A histidine, set in a loop between a leucine and a glycine, is the landmark of the site that this nanobody is modelled against on a bacterial Rieske domain-containing protein. The effects on binding described here are predicted by computation, and none has been measured in a laboratory.

Target sequence: MFRRLFDRNKTEGPAILGTEPQATVGLRVTYVQCANVRDLHPGEIKPVRVRGGHELALAVINGRVHAFEAYCPHQAWPLKWSEAENGADGTPNLICGLHGWRFCLDTGVTIDPPSMGDLAVYPTRVTDGVVYVGLPGVM

Starting nanobody: QVQLQESGGGLVQAGGSLRLSCKASGIISRIYSTTWYRQAPGKERELVALITSRGKIDTVDSVKGRFTISRDNVQNTVYLEMNNLKPEDTAVYYCNAPLQGTIDSYWGQGTQVTVSS

A model of the two together, with the target as the first chain:
């Protein structure tokens, strides 16, 4: 009786998945824990620290966790004050709040203005409600 | 060529309110954001609040709920409404206007805010 009322065809909400940005394909990375999914809220960019005090930022966009450097590569502006929106091809973009520089979160490339200074992006995995970020090099 | 003029500073008792203004003139079409900073004596300049041309508003935690940033596009003026002021808010307040797609920005000359106990 009770099993029919709470059968597996009823879910508690959308699954949050990781990403593998095109910029990171083929890179050797070590995954480290950086956050719990329950602490990530839509529309929020959350700073996190990983090993050695390295600061990254996380955002949930289109049900996926995106990870990138916490600071804009051009003047070190905190990216927690950025906006995220989909680009024309559906790939998420990040827009820094200071000068409006736009980055592709799949490639890290600065789209507007075109420039040499790109944003480092990182792959993520989500397992049992825990977010892991893939970092290059050894643990 | 952008000029920024701050106004609205002064001396106020703790718990009081002030409204700062940052009026932009000149070739203002490329301004992407307007940012308020403050600098207390002997301290580094710190961010207070930002508003972008897209309407994004950010306010640092130490003033959240007390300070509100807004923009009047007819007057080309950005405001900082400061409520429930504390002595710790005493500083010179500067506005800064970053230009879209550059590393350049313009600064105002600052306005003094003094909060007495």
């Amino acid at each position: 009786m009770f099993r029919r009322l709470f059968d597996r065809n009823k879910t508690e909400g959308p699954a949050i998945l990781g990403t593998e940005p095109q910029a990171t394909v083929g890179l050797r990375v070590t995954y480290v824990q950086c956050a719990n999914v329950r602490d990530l809220h839509p529309g929020e960019i959350k700073p996190v620290r990983v090993r050695g005090g390295h600061e990254l930022a996380l955002a949930v966009i289109n049900g996926r966790v995106h990870a990138f450097e916490a600071y804009c590569p051009h003047q070190a502006w905190p990216l927690k004050w950025s906006e995220a929106e989909n680009g024309a091809d559906g790939t998420p973009n990040l827009i820094c709040g200071l000068h409006g520089w736009r980055f592709c979160l799949d490639t890290g490339v600065t789209i507007d203005p075109p420039s040499m200074g790109d944003l480092a992006v990182y792959p993520t995995r989500v397992t049992d409600g825990v977010v892991y970020v893939g970092l290059p090099g050894v643990m | 060529q952008v000029q920024l003029q701050e106004s609205g500073g002064g001396l106020v008792q703790a718990g009081g309110s002030l409204r700062l203004s940052c009026k932009a003139s000149g070739i203002i079409s490329r301004i992407y954001s307007t940012t308020w900073y403050r600098q207390a004596p002997g301290k580094e300049r710190e961010l207070v609040a930002l508003i972008t041309s897209r309407g994004k508003i950010d306010t640092v935690d130490s003033v959240k709920g007390r300070f509100t940033i807004s923009r009047d596009n007819v007057q080309n003026t950005v405001y900082l409404e400061m409520n429930n002021l504390k002595p710790e808010d005493t500083a010179v307040y500067y506005c800064n206007a970053p230009l879209q797609g550059t590393i350049d920005s313009y600064w105002g000359q600052g306005t003094q805010v003094t909060v007495s106990s």

Numbering is sequential along each chain and follows no antibody scheme. The histidine is the target's H99, in a stretch from G97 to W101 that meets the binder's CDR1 and CDR3. The target's W77 and W81 face CDR2 and framework residue L47, while its E83 and E85 form an acidic patch opposite the binder's R54. Every mutation is in the binder, and each mutant is compared with the template, the best design up to that point.

The first mutant combines Y32L in CDR1 with K56N in CDR2. The binder's Y32 lies against the target's G97 through G100, and its K56 rests on the target's E83. The mutant scores far below the template, with no reliable pose. Losing the broad ring or the long basic side chain could be responsible, and the pair cannot be separated.

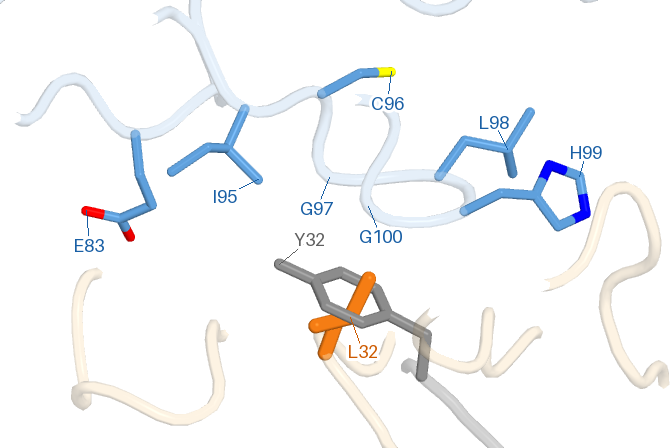
Y32L beside the target's G97 to G100, with the old side chain in gray, the new one in orange and target residues in blue. Each close-up shows one of several predicted models, with close polar atoms joined by dashes; the text follows the consensus of the predictions, so the two can differ.

G101N adds a side chain to a CDR3 glycine that forms a backbone-to-backbone hydrogen bond with the target's H99. This mutant scores above the template and replaces it. The asparagine keeps that bond, adds another to the target's D112, and packs against D112 and P113. Its amide probably helps by reaching a carboxylate that glycine leaves unused.

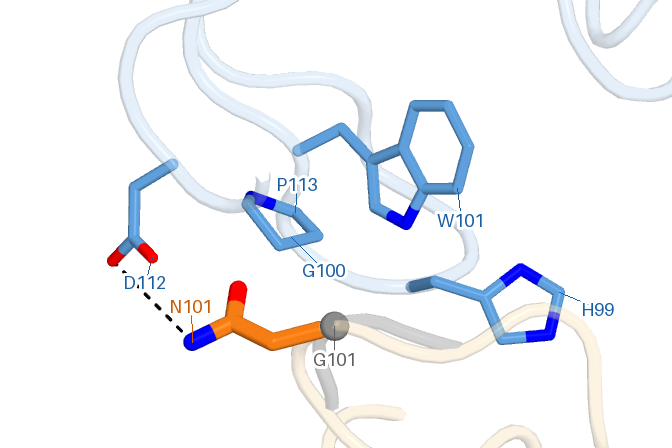
G101N with the target's H99, D112 and P113.

L50D and P98F alter a CDR2 leucine touching the target's W77 and a CDR3 proline touching the target's L98 and H99. Together they score far below the template, and the complex cannot be modelled with confidence. A charge buried beside tryptophan or a ring too large for the proline's space could each explain this.

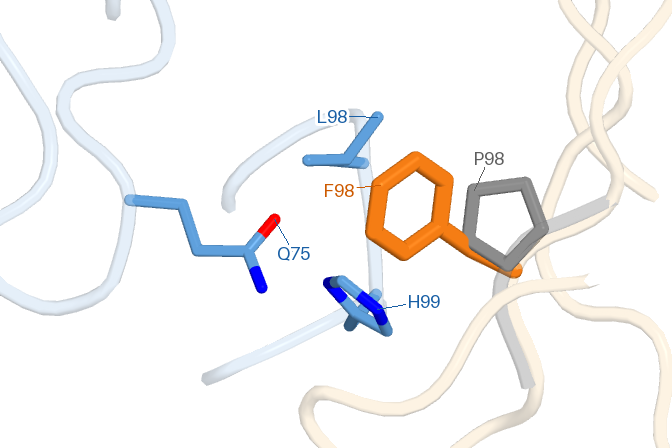
P98F, overlaid on the template's pose, with the target's Q75, L98 and H99.

In CDR3, N101G removes the side chain that reaches the target's D112, while D104Y replaces an aspartate whose backbone bonds to the target's H99. The result scores far below the template and has no dependable pose. Because it differs from the starting design only by D104Y, the tyrosine is the likely reason the pose is lost.

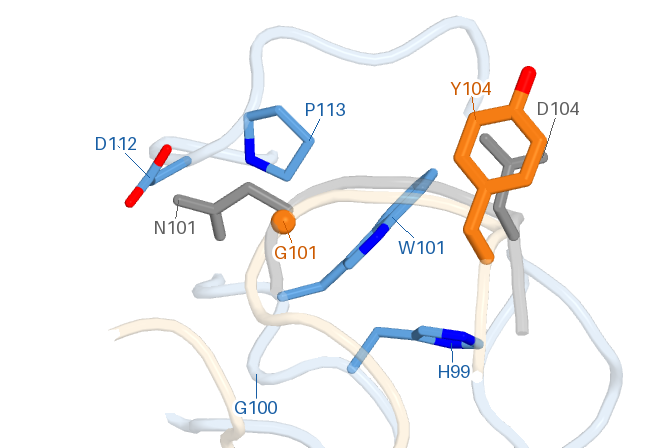
N101G and D104Y with the target's H99, W101, D112 and P113.

K56T shortens the lysine lying on the target's E83, and N101L replaces the asparagine that contacts its H99, D112 and P113. This mutant scores below the template, and its placement is uncertain. Leucine cannot hydrogen-bond to D112 through its side chain and threonine lacks lysine's reach and charge, so either may contribute.

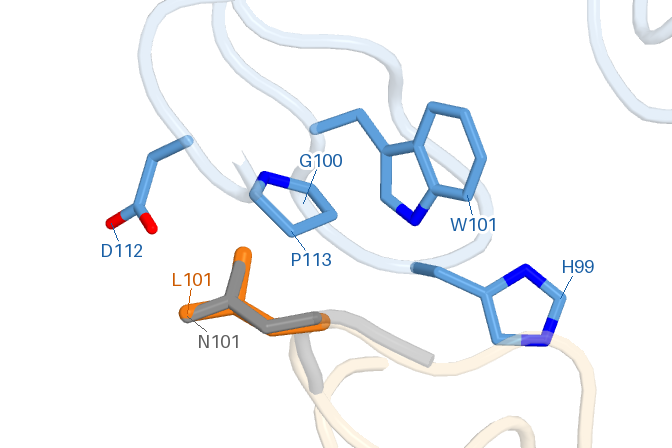
N101L with the target's H99, D112 and P113.

R54L replaces the CDR2 arginine that forms salt bridges with the target's E83 and E85, close to the like charge of the target's R102. On its own, it scores far below the template and leaves no trustworthy pose. The attraction to two glutamates apparently matters more than any repulsion from R102.

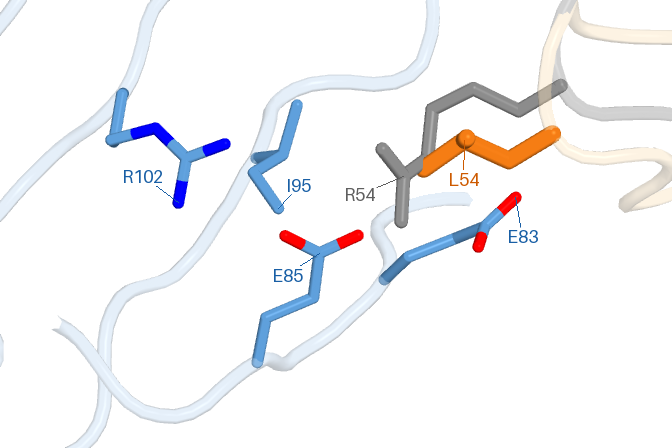
R54L with the target's E83, E85, I95 and R102.

R54D reverses the charge facing those glutamates, and D104L changes the residue whose backbone bonds to the target's H99. The pair scores far below the template, again without a settled pose. An acid facing two acids fits the need for positive charge suggested by R54L, although D104L may add to the loss.

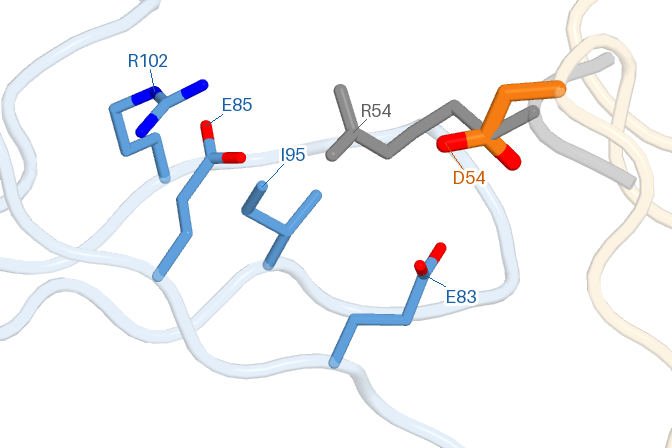
R54D, overlaid on the template's pose, with the target's E83, E85 and R102.

L50N puts an amide in place of the CDR2 leucine that packs against the target's W77. It scores far above the template and is carried forward. N50 touches both W77 and W81 and hydrogen-bonds to the backbone of the target's G97. The binder's L47 also reaches the target's P78, and its K56 bonds to the backbone of the target's S82. A neutral amide seems to suit this spot because it can lie against the rings while satisfying a backbone group, which leucine cannot do.

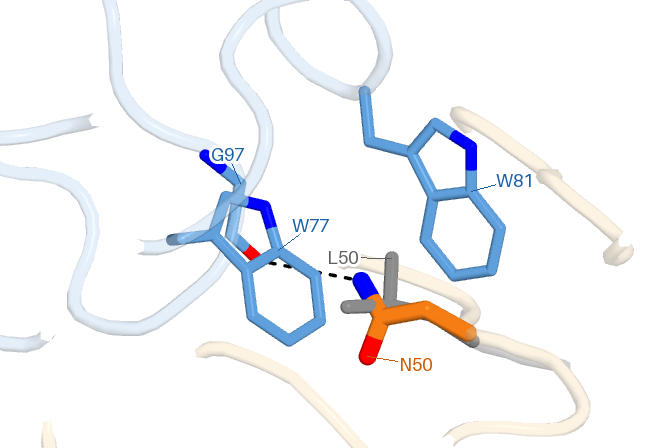
L50N with the target's W77, W81 and G97.

D58S in CDR2 and I103G in CDR3 trim side chains that rest on the target's W81 and W101, respectively. The mutant scores below the template. S58 still touches W81, and G103 bonds through its backbone to the target's Q75 but no longer packs on W101. The binder's T102 gains a backbone bond to the target's H99, yet the recently gained contacts with the target's P78, G97 and S82 disappear. Those losses may explain the drop, though neither mutation is isolated.

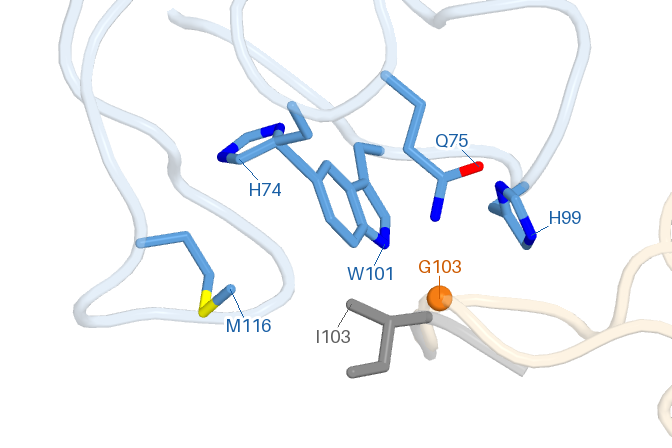
I103G with the target's Q75, H99 and W101.

T59Y enlarges a CDR2 residue that only grazes the target's W81. The mutant scores about level with the template and is not kept. The tyrosine makes equally marginal contact, suggesting that this position lies at the edge of the interface.

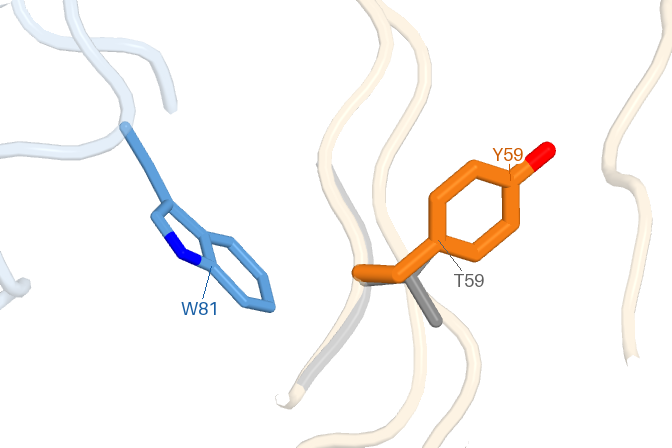
T59Y with the target's W81.

D58K reverses the charge of the binder residue lying against the target's W81. It scores far below the template. The lysine still touches W81, but the bonds from the binder's N50 and K56 to the target's G97 and S82 are lost. The aspartate may help hold these CDR2 neighbours in position, and the target's nearby K80 could also disfavor a positive charge.

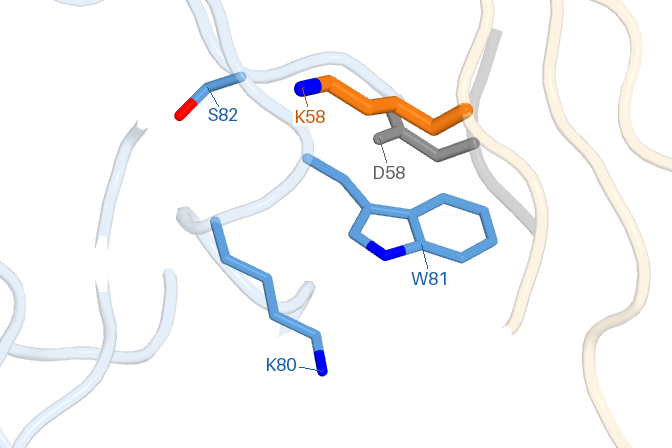
D58K with the target's K80, W81 and S82.

S33P changes the CDR1 serine that hydrogen-bonds to the backbone of the target's G97 and L98. The mutant scores far below the template, and no convincing pose emerges. Proline has no hydroxyl or backbone NH to donate and restricts the loop's shape, which probably prevents a close fit here.

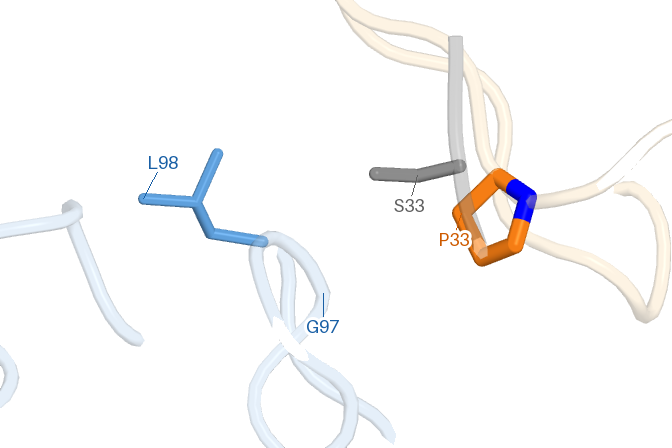
S33P with the target's G97 and L98.

P98I and D104N alter two CDR3 residues, one packed against the target's L98 and H99, the other bonded through its backbone to H99. This combination scores far below the template, with the binding mode unresolved. Branched isoleucine may crowd the target loop, or the aspartate may support the shape of CDR3 in a way that the contacts do not reveal.

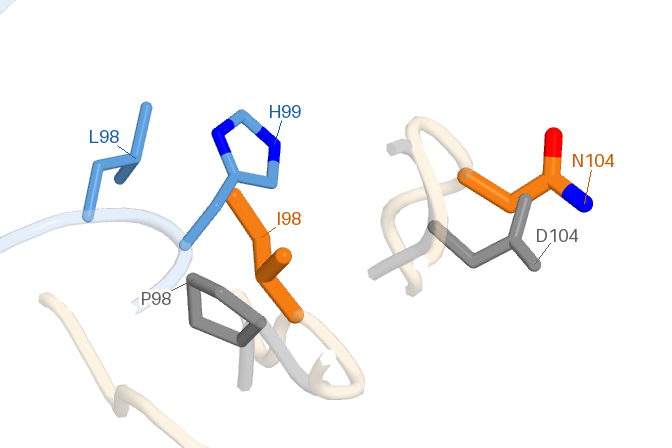
P98I and D104N with the target's L98 and H99.

D58L places a hydrophobic side chain where aspartate meets the target's W81. The mutant scores far below the template. Leucine touches both W77 and W81, but the binder's N50 loses the target's W81 and G97, and its L47 loses P78. Every replacement of D58 tried costs the N50 hydrogen bond, consistent with the aspartate supporting its neighbours.

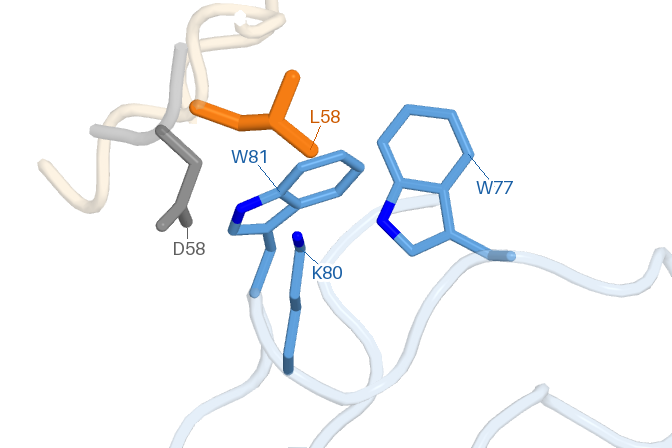
D58L with the target's W77, K80 and W81.

K56Y replaces the lysine that bonds to the backbone of the target's S82 and packs against its E83. This mutant scores far below the template. The ring spreads over W81, S82 and E83, but the S82 bond is gone, as is the bond from the binder's S33 to the target's G97. Wider packing seems a poor substitute for a flexible, positively charged donor beside the acidic patch.

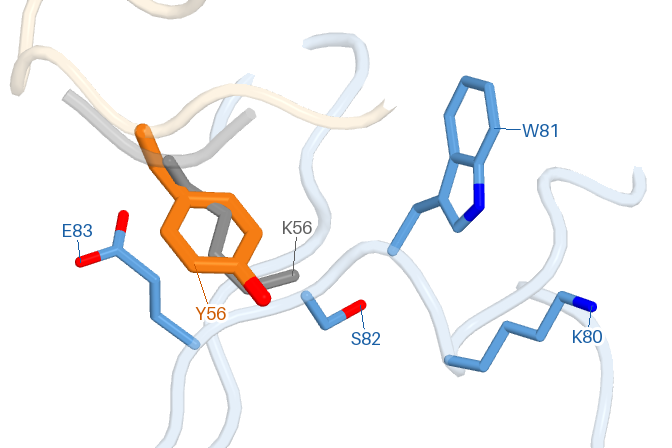
K56Y with the target's W81, S82 and E83.

T52Q lengthens a CDR2 threonine that sits on the target's G97, and S105R enlarges a CDR3 serine that only brushes the target's H99. The pair scores far below the template. The binder's R105 bonds to the target's Q75 and touches L98, and its K56 gains packing on S82. However, Q52 makes only glancing contacts, N50 loses its G97 bond, and R54 no longer packs on the target's E83. Glutamine may unsettle CDR2, but its effect cannot be separated from the arginine's.

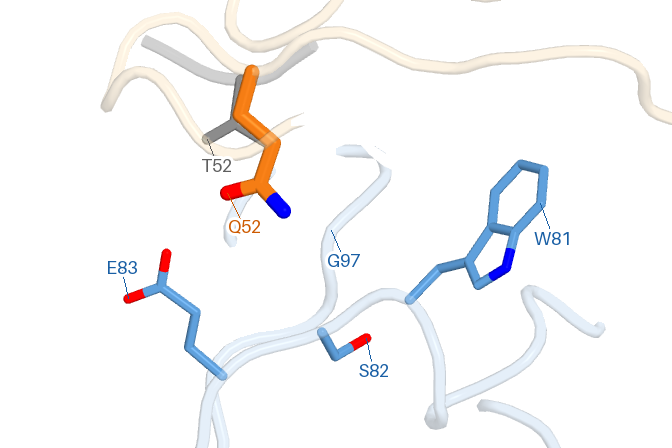
T52Q with the target's W81, S82, E83 and G97.

Y32F removes the hydroxyl from the ring covering the target's G97 through G100, and P98A shrinks the CDR3 residue against the target's L98 and H99. The mutant scores above the template and takes its place. Both new residues keep the same partners, while the binder's S33 gives up its G97 bond and gains packing on the target's L98. These small shifts do not clearly explain the gain, and neither mutation can be credited alone.

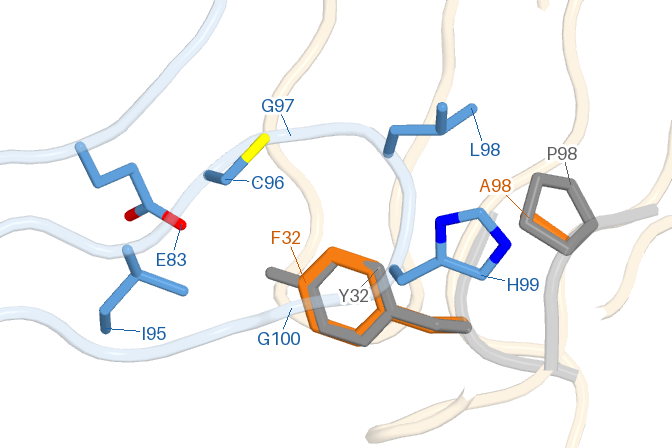
Y32F and P98A with the target's G97, L98, H99 and G100.

T34M changes a CDR1 residue with no stable target contact. It scores about the same as the template, which is retained. Methionine also stays out of the interface, and a new bond from the binder's S105 to the target's H99 brings no evident benefit.

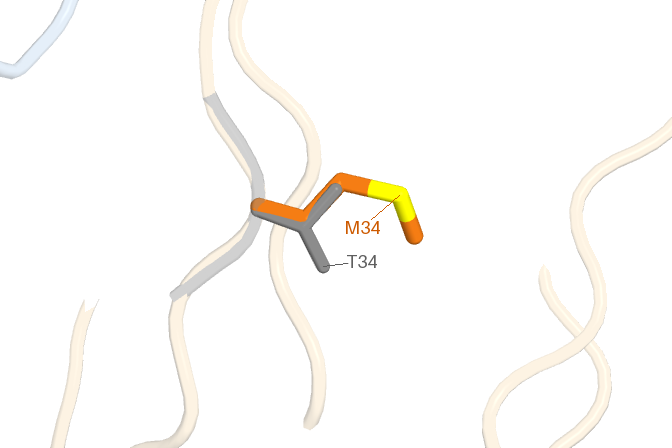
T34M, with no target residue close enough to draw.

The best design carries Y32F, L50N, P98A and G101N. It scores far above the starting nanobody, and its interface is predicted with confidence.

Final sequence: QVQLQESGGGLVQAGGSLRLSCKASGIISRIFSTTWYRQAPGKERELVANITSRGKIDTVDSVKGRFTISRDNVQNTVYLEMNNLKPEDTAVYYCNAALQNTIDSYWGQGTQVTVSS

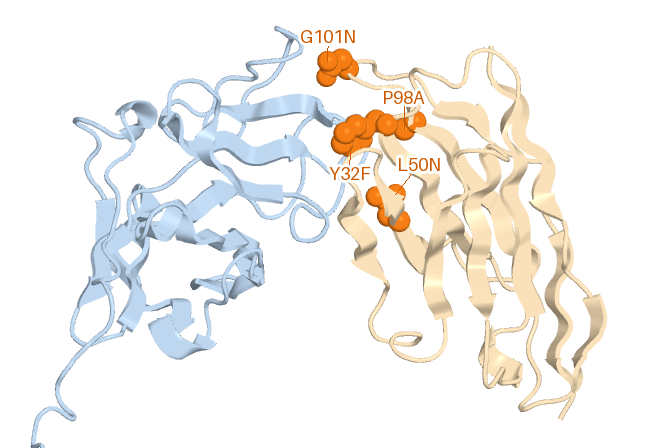
The final complex, with the target in pale blue, the binder in pale orange and side chains that differ from the start as orange spheres.

The predictions favor a binder that fits closely around the target's G97 to W101. In the binder, that means an aromatic ring at position 32, serine at 33, and small residues at 52 and 98. The CDR3 backbone from 101 to 104 supplies hydrogen bonds, while asparagine at 101 reaches the target's D112 and P113. Against the target's W77 and W81, the preferred arrangement is leucine at 47, a neutral amide at 50 that bonds to the G97 backbone, and aspartate at 58. The region from the target's S82 to E85 calls for long, basic side chains, arginine at 54 and lysine at 56.

The models disfavor removing either positive charge, replacing D58, or putting proline at 33. Bulk at 98 and replacements of D104 are also best avoided, although those were tested only in pairs. The changes tried at 34 and 59 make little difference. On this target, extra packing is not expected to improve binding when it comes at the cost of hydrogen bonds from CDR2 to the target's backbone.